# Reading a nanobody interface with an anti-sigma factor antagonist

The target was an anti-sigma factor antagonist from Nonomuraea.

Target sequence: MELLMSWLTLAYRHLPGVTVISLHGDLDATNAGRLETFVADVRRQPGDHLVLDMAGVRFMDSAGLRALLSSYSTTARHGGSVRLAAMQAMPARIVEITRVGSHLPVHETVDDALTAVLDPPEPPRRPVHGTGNGGTGVA

Starting nanobody sequence: QLQLVESGGGLVQAGGSMRLSCAASGFTSNLLMGWHRQAPGKQRELVAKIYEEETGYDDSVKGRFTISRDNTKNTVYLQMNSLKVEDTAVYYCAADYLAPLSFDEYWGQGTQVTVSS

Modelled complex:
């Protein structure tokens, strides 16, 4: 049995269309591949939206950030989004300096991230089928 | 082109102290620096990191190890006090150069720390 000698502990829960993953420990070159594998193993559909609860992450380096971006790339390819929540100061500063927040929106809480998934800030991406005026149903 | 030069490792008795140094050359700022270690038969683990004024430590070294930085020299130190036999490992310096939409990771060659009973 045993053991978890890993500096990164991962847990998940499912909501309709969303998988929430909680991370505890460090996110760095020694364990970034574990996150990628875990996400692939636990999500129900490749297009599920991901919310990453970062409250337990004290340290993150560039390898950790690349793993987050890899999750974004995979998820976006299938129509989902990836959001970060509850980041501590050090990981949050790295996201700020590298300016990856447009791909990985950061929220203060998991609840805020879940609200954004259900009611995204952007309106629907296109009008009805490309017919600009006649097909929109404007009365 | 960033180079990391580690120094300060060696043999020390349990309960003793040791200071590691890591000098970075080739860049002047925006480095996230830190120390990892790898004991025989174990995975490499984070020990401590420092970026600007923020520091962080693995729980196993809190209160015994202190990371610090001399900003004028781009040098990071790891002060290790109350050393235990289980602290025996190769200690690696690591640096991440952080910039908008670009981030590169660099590693030193490692320095052996051996704590004898």
């Amino acid at each position: 049995m045993e053991l978890l000698m890993s500096w990164l502990t991962l847990a998940y829960r499912h909501l309709p269309g969303v998988t929430v993953i909680s991370l505890h420990g460090d996110l760095d070159a020694t364990n970034a591949g574990r996150l990628e594998t875990f996400v692939a193993d636990v999500r129900r559909q490749p297009g599920d939206h991901l919310v990453l609860d970062m409250a337990g992450v004290r340290f993150m380096d560039s390898a950790g950030l690349r793993a987050l971006l890899s999750s974004y790339s995979t998820t976006a390819r299938h129509g989902g989004s990836v959001r970060l929540a509850a980041m501590q100061a050090m990981p949050a500063r790295i996201v700020e300096i590298t300016r990856v927040g447009s791909h990985l929106p950061v929220h203060e809480t998991v609840d805020d991230a879940l609200t954004a998934v259900l009611d995204p800030p952007e309106p629907p991406r296109r009008p009805v089928h490309g017919t600009g005026n006649g097909g929109t149903g404007v009365a | 082109q960033l180079q990391l030069v580690e120094s300060g490792g060696g043999l020390v008795q349990a309960g003793g102290s040791m200071r590691l140094s890591c000098a970075a050359s080739g860049f002047t700022s925006n480095l996230l620096m830190g120390w990892h270690r790898q004991a025989p038969g174990k995975q490499r683990e984070l020990v401590a990191k420092i970026y600007e004024e923020e520091t962080g430590y693995d729980d196993s070294v809190k209160g015994r190890f202190t990371i610090s930085r001399d900003n004028t020299k781009n040098t990071v130190y790891l002060q290790m006090n109350s050393l235990k036999v289980e602290d025996t490992a190769v200690y690696y310096c690591a640096a991440d150069y952080l910039a908008p939409l670009s981030f590169d990771e660099y590693w030193g060659q490692g320095t052996q720390v051996t704590v004898s009973s």

All structures and outcomes described here were predicted by computation, and none has been tested in the laboratory.

## CDR3 and the target's helices

What Asp96→His and Asp104→Leu produced together in the binder's CDR3 (numbered sequentially along the chain) was essentially unaltered predicted binding. Asp96 had hydrogen-bonded to the side chain and backbone of target Ser62, while lying close to another negative charge, target Asp61. Histidine removed that pairing of like charges, rested against both residues and kept the side-chain hydrogen bond, but lost the one to the backbone. Binder position 104 only grazed the target before and after.

Relief of repulsion may have offset the lost bond, although the paired edits and a change in the binder's placement made this uncertain. The starting design remained the incumbent, the best design so far and the parent of the next mutant.

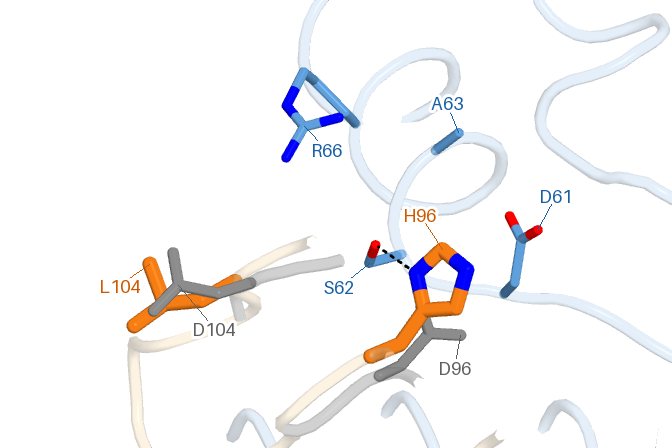
Asp96→His and Asp104→Leu near target Asp61, Ser62, Ala63 and Arg66, with old side chains in gray, new ones in orange and target residues in blue. Each close-up shows one of several predicted models, with close polar atoms joined by dashes; only those that persist from model to model count as bonds in the text.

The next mutant carried Leu98→Lys in CDR3, and its predicted binding was far weaker than the incumbent's. Leu98 had lain against Ile94 and Thr98 on a target helix. With lysine there, the binder could not be placed reliably, so no new contacts could be read. A likely reason is that a charged amine is costly to strip of water, and this largely nonpolar surface offered little in return. Leucine stayed.

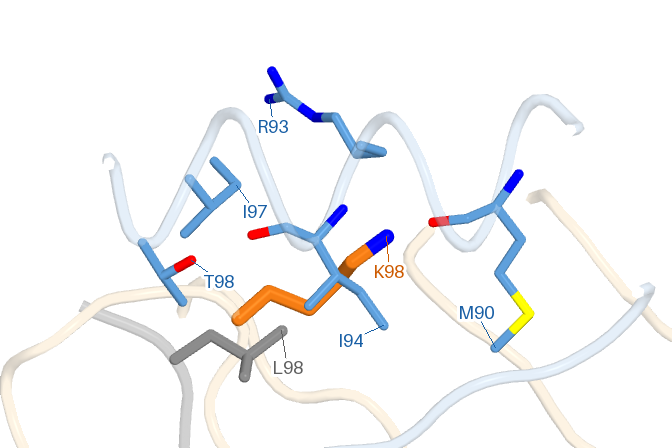
Leu98→Lys, overlaid on the earlier design's pose, beside target Met90, Arg93, Ile94, Ile97 and Thr98.

In the modelled complex, the Leu98→Phe mutant bound far more favorably than the incumbent. Phenylalanine kept leucine's contacts with target Ile94 and Thr98 and also reached target Asp61 and Ser62. The larger, flat ring apparently spanned the space between these stretches of the target, filling it without burying a charge. This mutant became the incumbent.

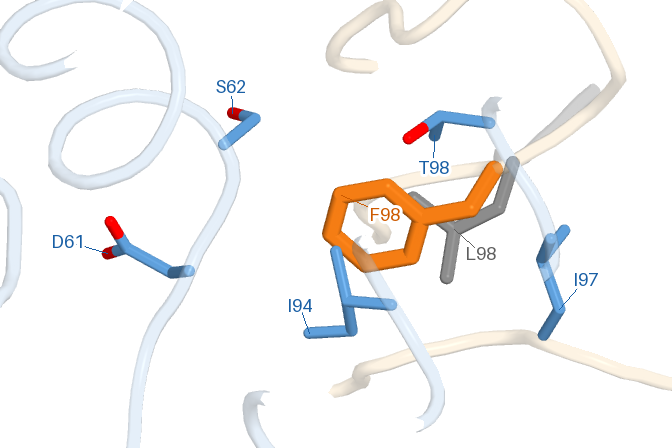
Leu98→Phe among target Asp61, Ser62, Ile94, Ile97 and Thr98.

With Phe98→Leu and Pro100→Asp both made in CDR3, binding was expected to be far poorer. In the incumbent, Phe98 had bridged target Ser62 and Ile94, and Pro100 had leaned on target Arg99. The mutant gave no trustworthy arrangement of the complex. Undoing the previous edit could have been enough to explain the loss, so the effect of Asp100 remained unknown. An acid near an arginine may look attractive, but it did not rescue this mutant, and neither edit was kept.

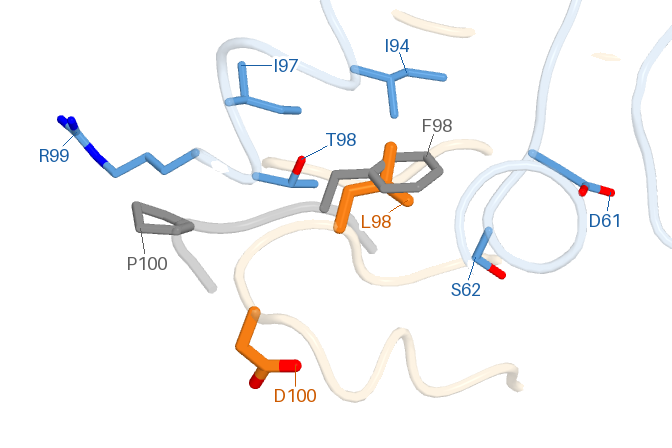
Phe98→Leu and Pro100→Asp with target Asp61, Ser62, Ile94, Thr98 and Arg99.

## CDR2 and CDR3 around target Phe59 and Asp61

What Glu54→Phe in CDR2 produced was tighter predicted binding. The glutamate had formed a salt bridge with target Arg58 and touched target Phe59. Phenylalanine gave up the salt bridge, stayed against Phe59 and extended to target Ala89 and Met90. Farther away, binder Leu101 and Phe103 gained contacts with the target's C-terminal tail, at Arg126, Val128 and His129.

An uncharged side chain plausibly suited this hydrophobic patch better than a carboxylate, even one with a salt-bridge partner, though the tail contacts may also have contributed. Phe54 was carried forward.

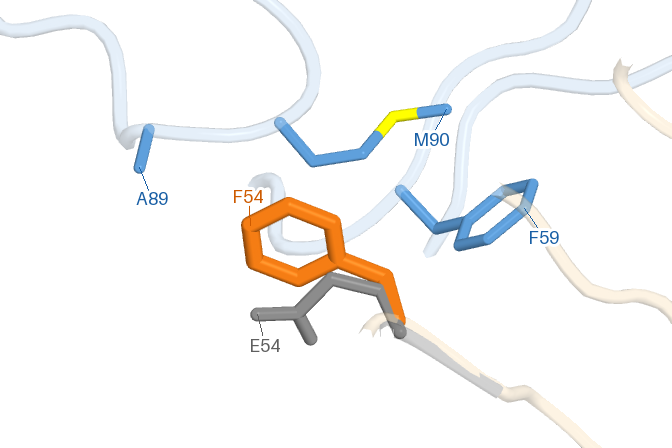
Glu54→Phe beside target Phe59, Ala89 and Met90, with the old binder overlaid on the new pose.

The Glu105→Lys mutant, edited in CDR3, was assessed next, and its computed binding was stronger than the incumbent's. Glu105 had made a backbone hydrogen bond with target Thr131, and in the starting design it had sat near the like charge of target Asp61. Lysine formed a salt bridge with that aspartate.

The gain came even though binder Tyr51 lost touch with target Phe59 and binder Leu101 let go of the tail. This suggested that matching the charge of Asp61 was worth more than those contacts. Lys105 joined the incumbent.

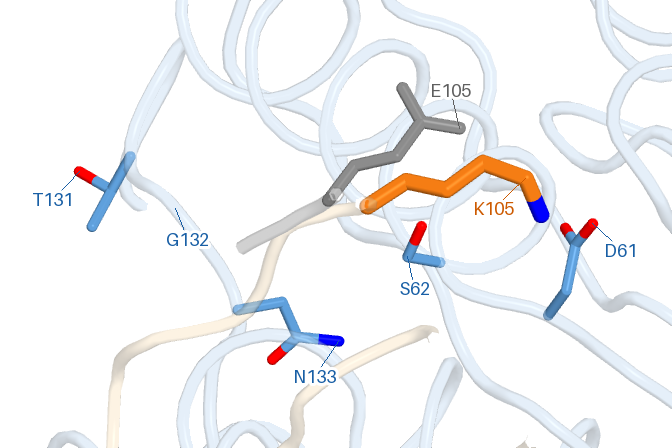
Glu105→Lys with target Asp61, Ser62, Thr131, Gly132 and Asn133.

In the modelled complex, the mutant combining Thr55→Phe in CDR2 with Phe98→Tyr in CDR3 bound less favorably than the incumbent. The backbone of Thr55 had hydrogen-bonded to target Arg58, whereas Phe55 merely brushed target Phe59. Tyr98 kept the ring's contacts with target Ser62, Ile94 and Thr98, and added Ile97 and a hydrogen bond to the Ser62 backbone, but no longer touched Asp61.

The salt bridge from binder Lys105 also disappeared, as did the contact between binder Leu32 and target Met90. Accommodating the hydroxyl may have disturbed its neighbors, but either edit could have been responsible. Both were dropped.

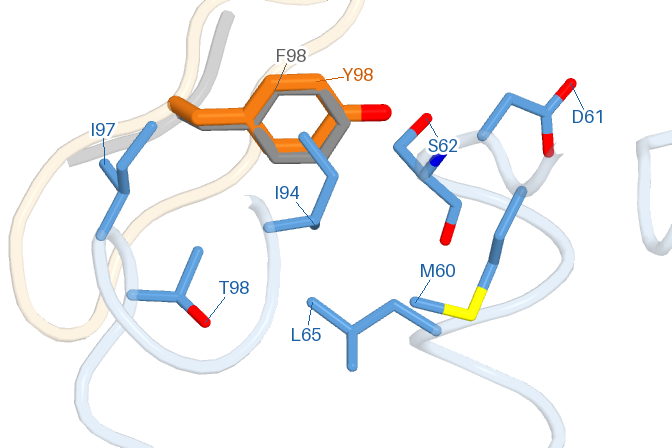
Phe98→Tyr among target Asp61, Ser62, Leu65, Ile94, Ile97 and Thr98.

With Phe54→Met in CDR2 and Asp96→Arg in CDR3, binding was predicted to be far poorer. Phe54 had covered target Phe59 and Met90, and Asp96 had held target Ser62 through hydrogen bonds. No dependable placement emerged for the mutant. Arginine might seem a natural partner for target Asp61, but its long side chain may not have fitted beside Ser62. With methionine introduced at the same time, that remained a conjecture. The incumbent stood.

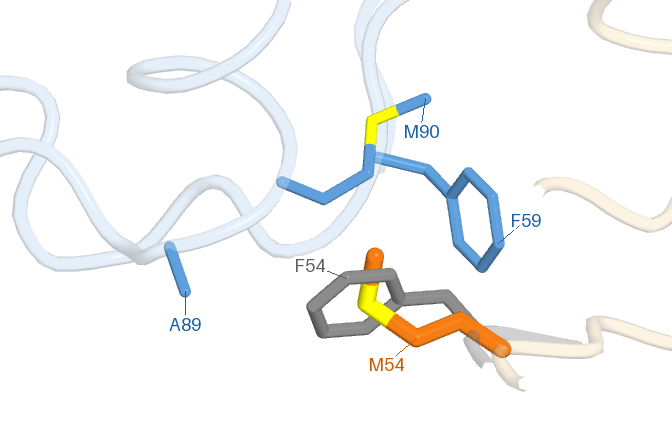
Phe54→Met, overlaid on the earlier design's pose, near target Phe59, Ala89 and Met90.

## Along the target from Met90 to Arg99

The binder with Pro100→Glu in CDR3 was comparable to the incumbent in predicted binding. Glutamate lay against target Arg99 as proline had, without forming a salt bridge. Opposite charges that sit near each other do not necessarily pair, and proline's rigid ring did not appear essential here. Pro100 was retained.

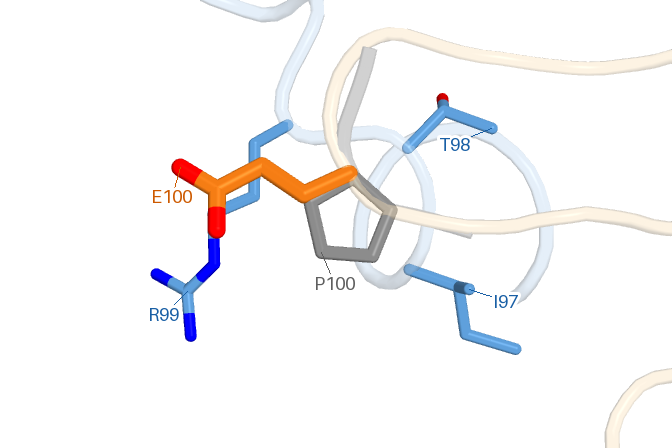
Pro100→Glu beside target Ile97, Thr98 and Arg99.

Next came Phe98→Ile, which greatly hurt predicted binding. The ring had touched target Asp61, Ser62, Ile94 and Thr98, whereas isoleucine reached only Ile94 and Ile97. Elsewhere, binder Asn30 lost target Ile97, and new contacts from binder Asp58 to target Trp7 and from the binder's Phe103 backbone to target Arg66 did not make up the difference.

Hydrophobicity alone seemed insufficient at position 98, since isoleucine, like leucine, fell short of the Asp61 and Ser62 side. Phe98 stayed.

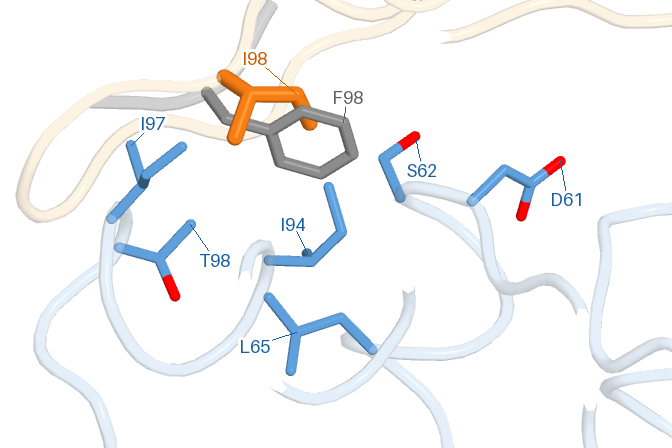
Phe98→Ile among target Asp61, Ser62, Leu65, Ile94, Ile97 and Thr98.

What Tyr51→Phe in CDR2 and Leu101→Tyr in CDR3 produced together was tighter computed binding. Phe51 kept the tyrosine's contacts with target Met90, Arg93 and Ile94 and added Ile97. Tyr101 preserved the backbone hydrogen bond to target Thr98, made another to His129, and settled against Arg99, Arg126 and Val128. Nearby, binder Phe103 engaged the target's tail from Val128 to Gly130.

Removing a hydroxyl may have suited the largely nonpolar helix face, while the broad ring at 101 may have given the tail a surface to rest on. Neither edit was tested alone, so the credit belonged to the pair, and both entered the incumbent.

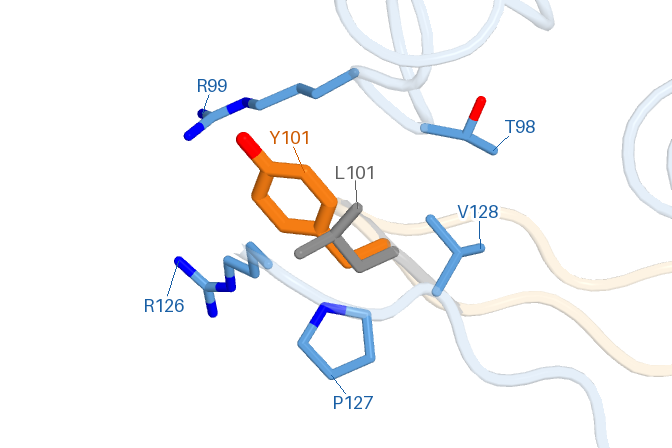
Leu101→Tyr with target Thr98, Arg99, Arg126, Pro127 and Val128, the old binder overlaid on the new pose.

## The surfaces beside target Phe59 and Ser62

The mutant with Phe54→Ser in CDR2 had predicted binding on par with the incumbent's. Serine still touched target Phe59 but gave up Ala89 and Met90, and binder Tyr101 and Phe103 lost some of their hold on the tail. The contacts did not explain why this cost so little.

The result also qualified the reading of Glu54→Phe: that gain may have owed more to removing the glutamate than to adding a ring, although the rest of the binder had changed since then. Phe54 was kept.

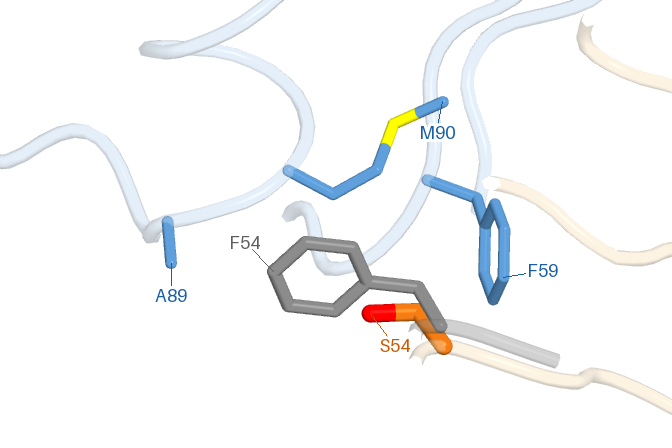
Phe54→Ser beside target Phe59, Ala89 and Met90.

When modelled with the target, the Asp96→Trp mutant bound far less favorably than the incumbent. Aspartate had fitted closely against target Ser62, bonding to its side chain and backbone, and with tryptophan the binder found no convincing position. This single edit showed that removing the negative charge near target Asp61 was not enough. The bulky indole probably could not fit where the smaller histidine had earlier been tolerated. Asp96 stayed.

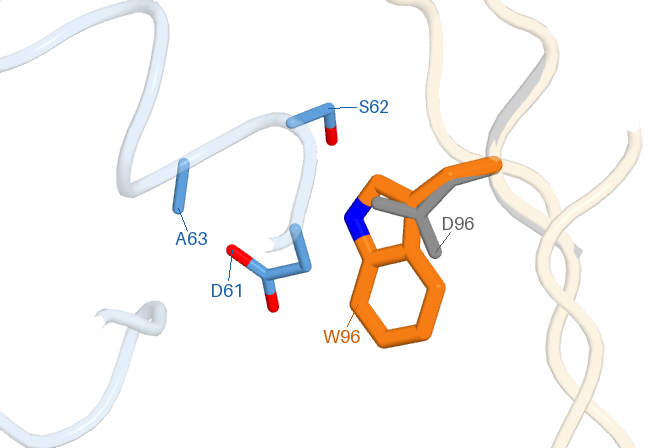
Asp96→Trp, overlaid on the earlier design's pose, near target Asp61, Ser62 and Ala63.

With Phe98→Gln made in CDR3, binding was expected to be far poorer. In this incumbent the ring had contacted target Asp61, Ser62, Leu65, Ile94 and Thr98, of which glutamine retained only Ile94. The binder moved on the target, and its Tyr101 lost the tail, although its Phe103 picked up contacts with target Arg66 and Thr98. A flexible, polar amide apparently could not replace the broad nonpolar face that helped seat CDR3. The edit was discarded.

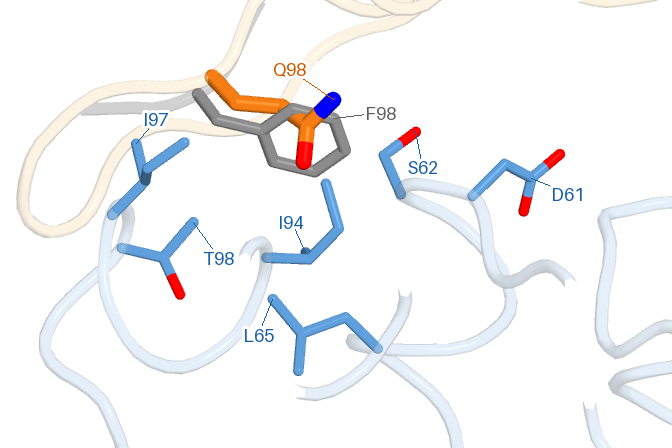
Phe98→Gln among target Asp61, Ser62, Leu65, Ile94, Ile97 and Thr98.

The binder with Phe54→Asn in CDR2 and Asp96→Glu in CDR3 was predicted to be weaker than the incumbent. Asn54 kept target Phe59 and Met90 but lost Ala89. Glu96 preserved the hydrogen bonds to target Ser62, yet now pressed directly against the like-charged Asp61. Binder Lys49 gained a salt bridge with target Asp28, while binder Leu32, Glu52 and Phe98 lost close contact with target Met90, Arg93 and Asp61, respectively.

Because serine had been tolerated at 54, the longer acid at 96 was the likelier cause, though the edits were not separated. Neither was carried forward.

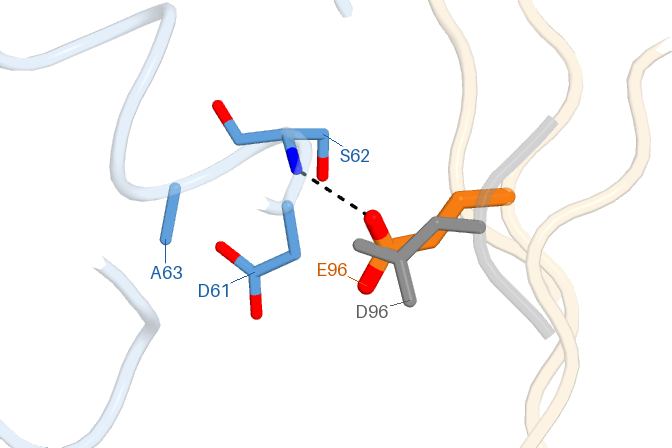
Asp96→Glu beside target Asp61, Ser62 and Ala63.

## The interface as a whole

The best design of the series carried Tyr51→Phe, Glu54→Phe, Leu98→Phe, Leu101→Tyr and Glu105→Lys. Its predicted binding was far better than that of the start, and its interface was modelled with confidence.

Final sequence: QLQLVESGGGLVQAGGSMRLSCAASGFTSNLLMGWHRQAPGKQRELVAKIFEEFTGYDDSVKGRFTISRDNTKNTVYLQMNSLKVEDTAVYYCAADYFAPYSFDKYWGQGTQVTVSS

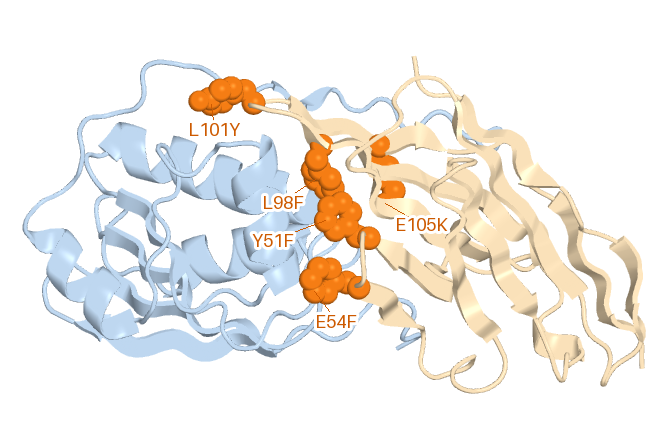
The whole final complex, with the target in pale blue, the binder in pale orange and side chains that differ from the start as orange spheres.

The predictions favored an interface carried mainly by CDR3, with phenylalanine at binder position 98 reaching from target Asp61 and Ser62 across to Ile94 and Thr98. Around it, they favored a compact hydrogen-bonding residue at 96 for target Ser62 and a positive charge at 105 for target Asp61. Binder Phe103, never varied, lay along the target helix from Ser62 to Leu69. Tyrosine at 101, facing the target's tail, was favored jointly with phenylalanine at 51 in CDR2, against the helix from Met90 to Ile97. Binder position 54 did similarly well with uncharged phenylalanine or serine, and position 100 accepted proline or glutamate.

The predictions argued against the aliphatic, polar and charged replacements tried at 98, tryptophan at 96, and glutamate at 54 or 105. Tyrosine at 98, phenylalanine at 55, and arginine or glutamate at 96 were also suspect, though each was seen only alongside another edit.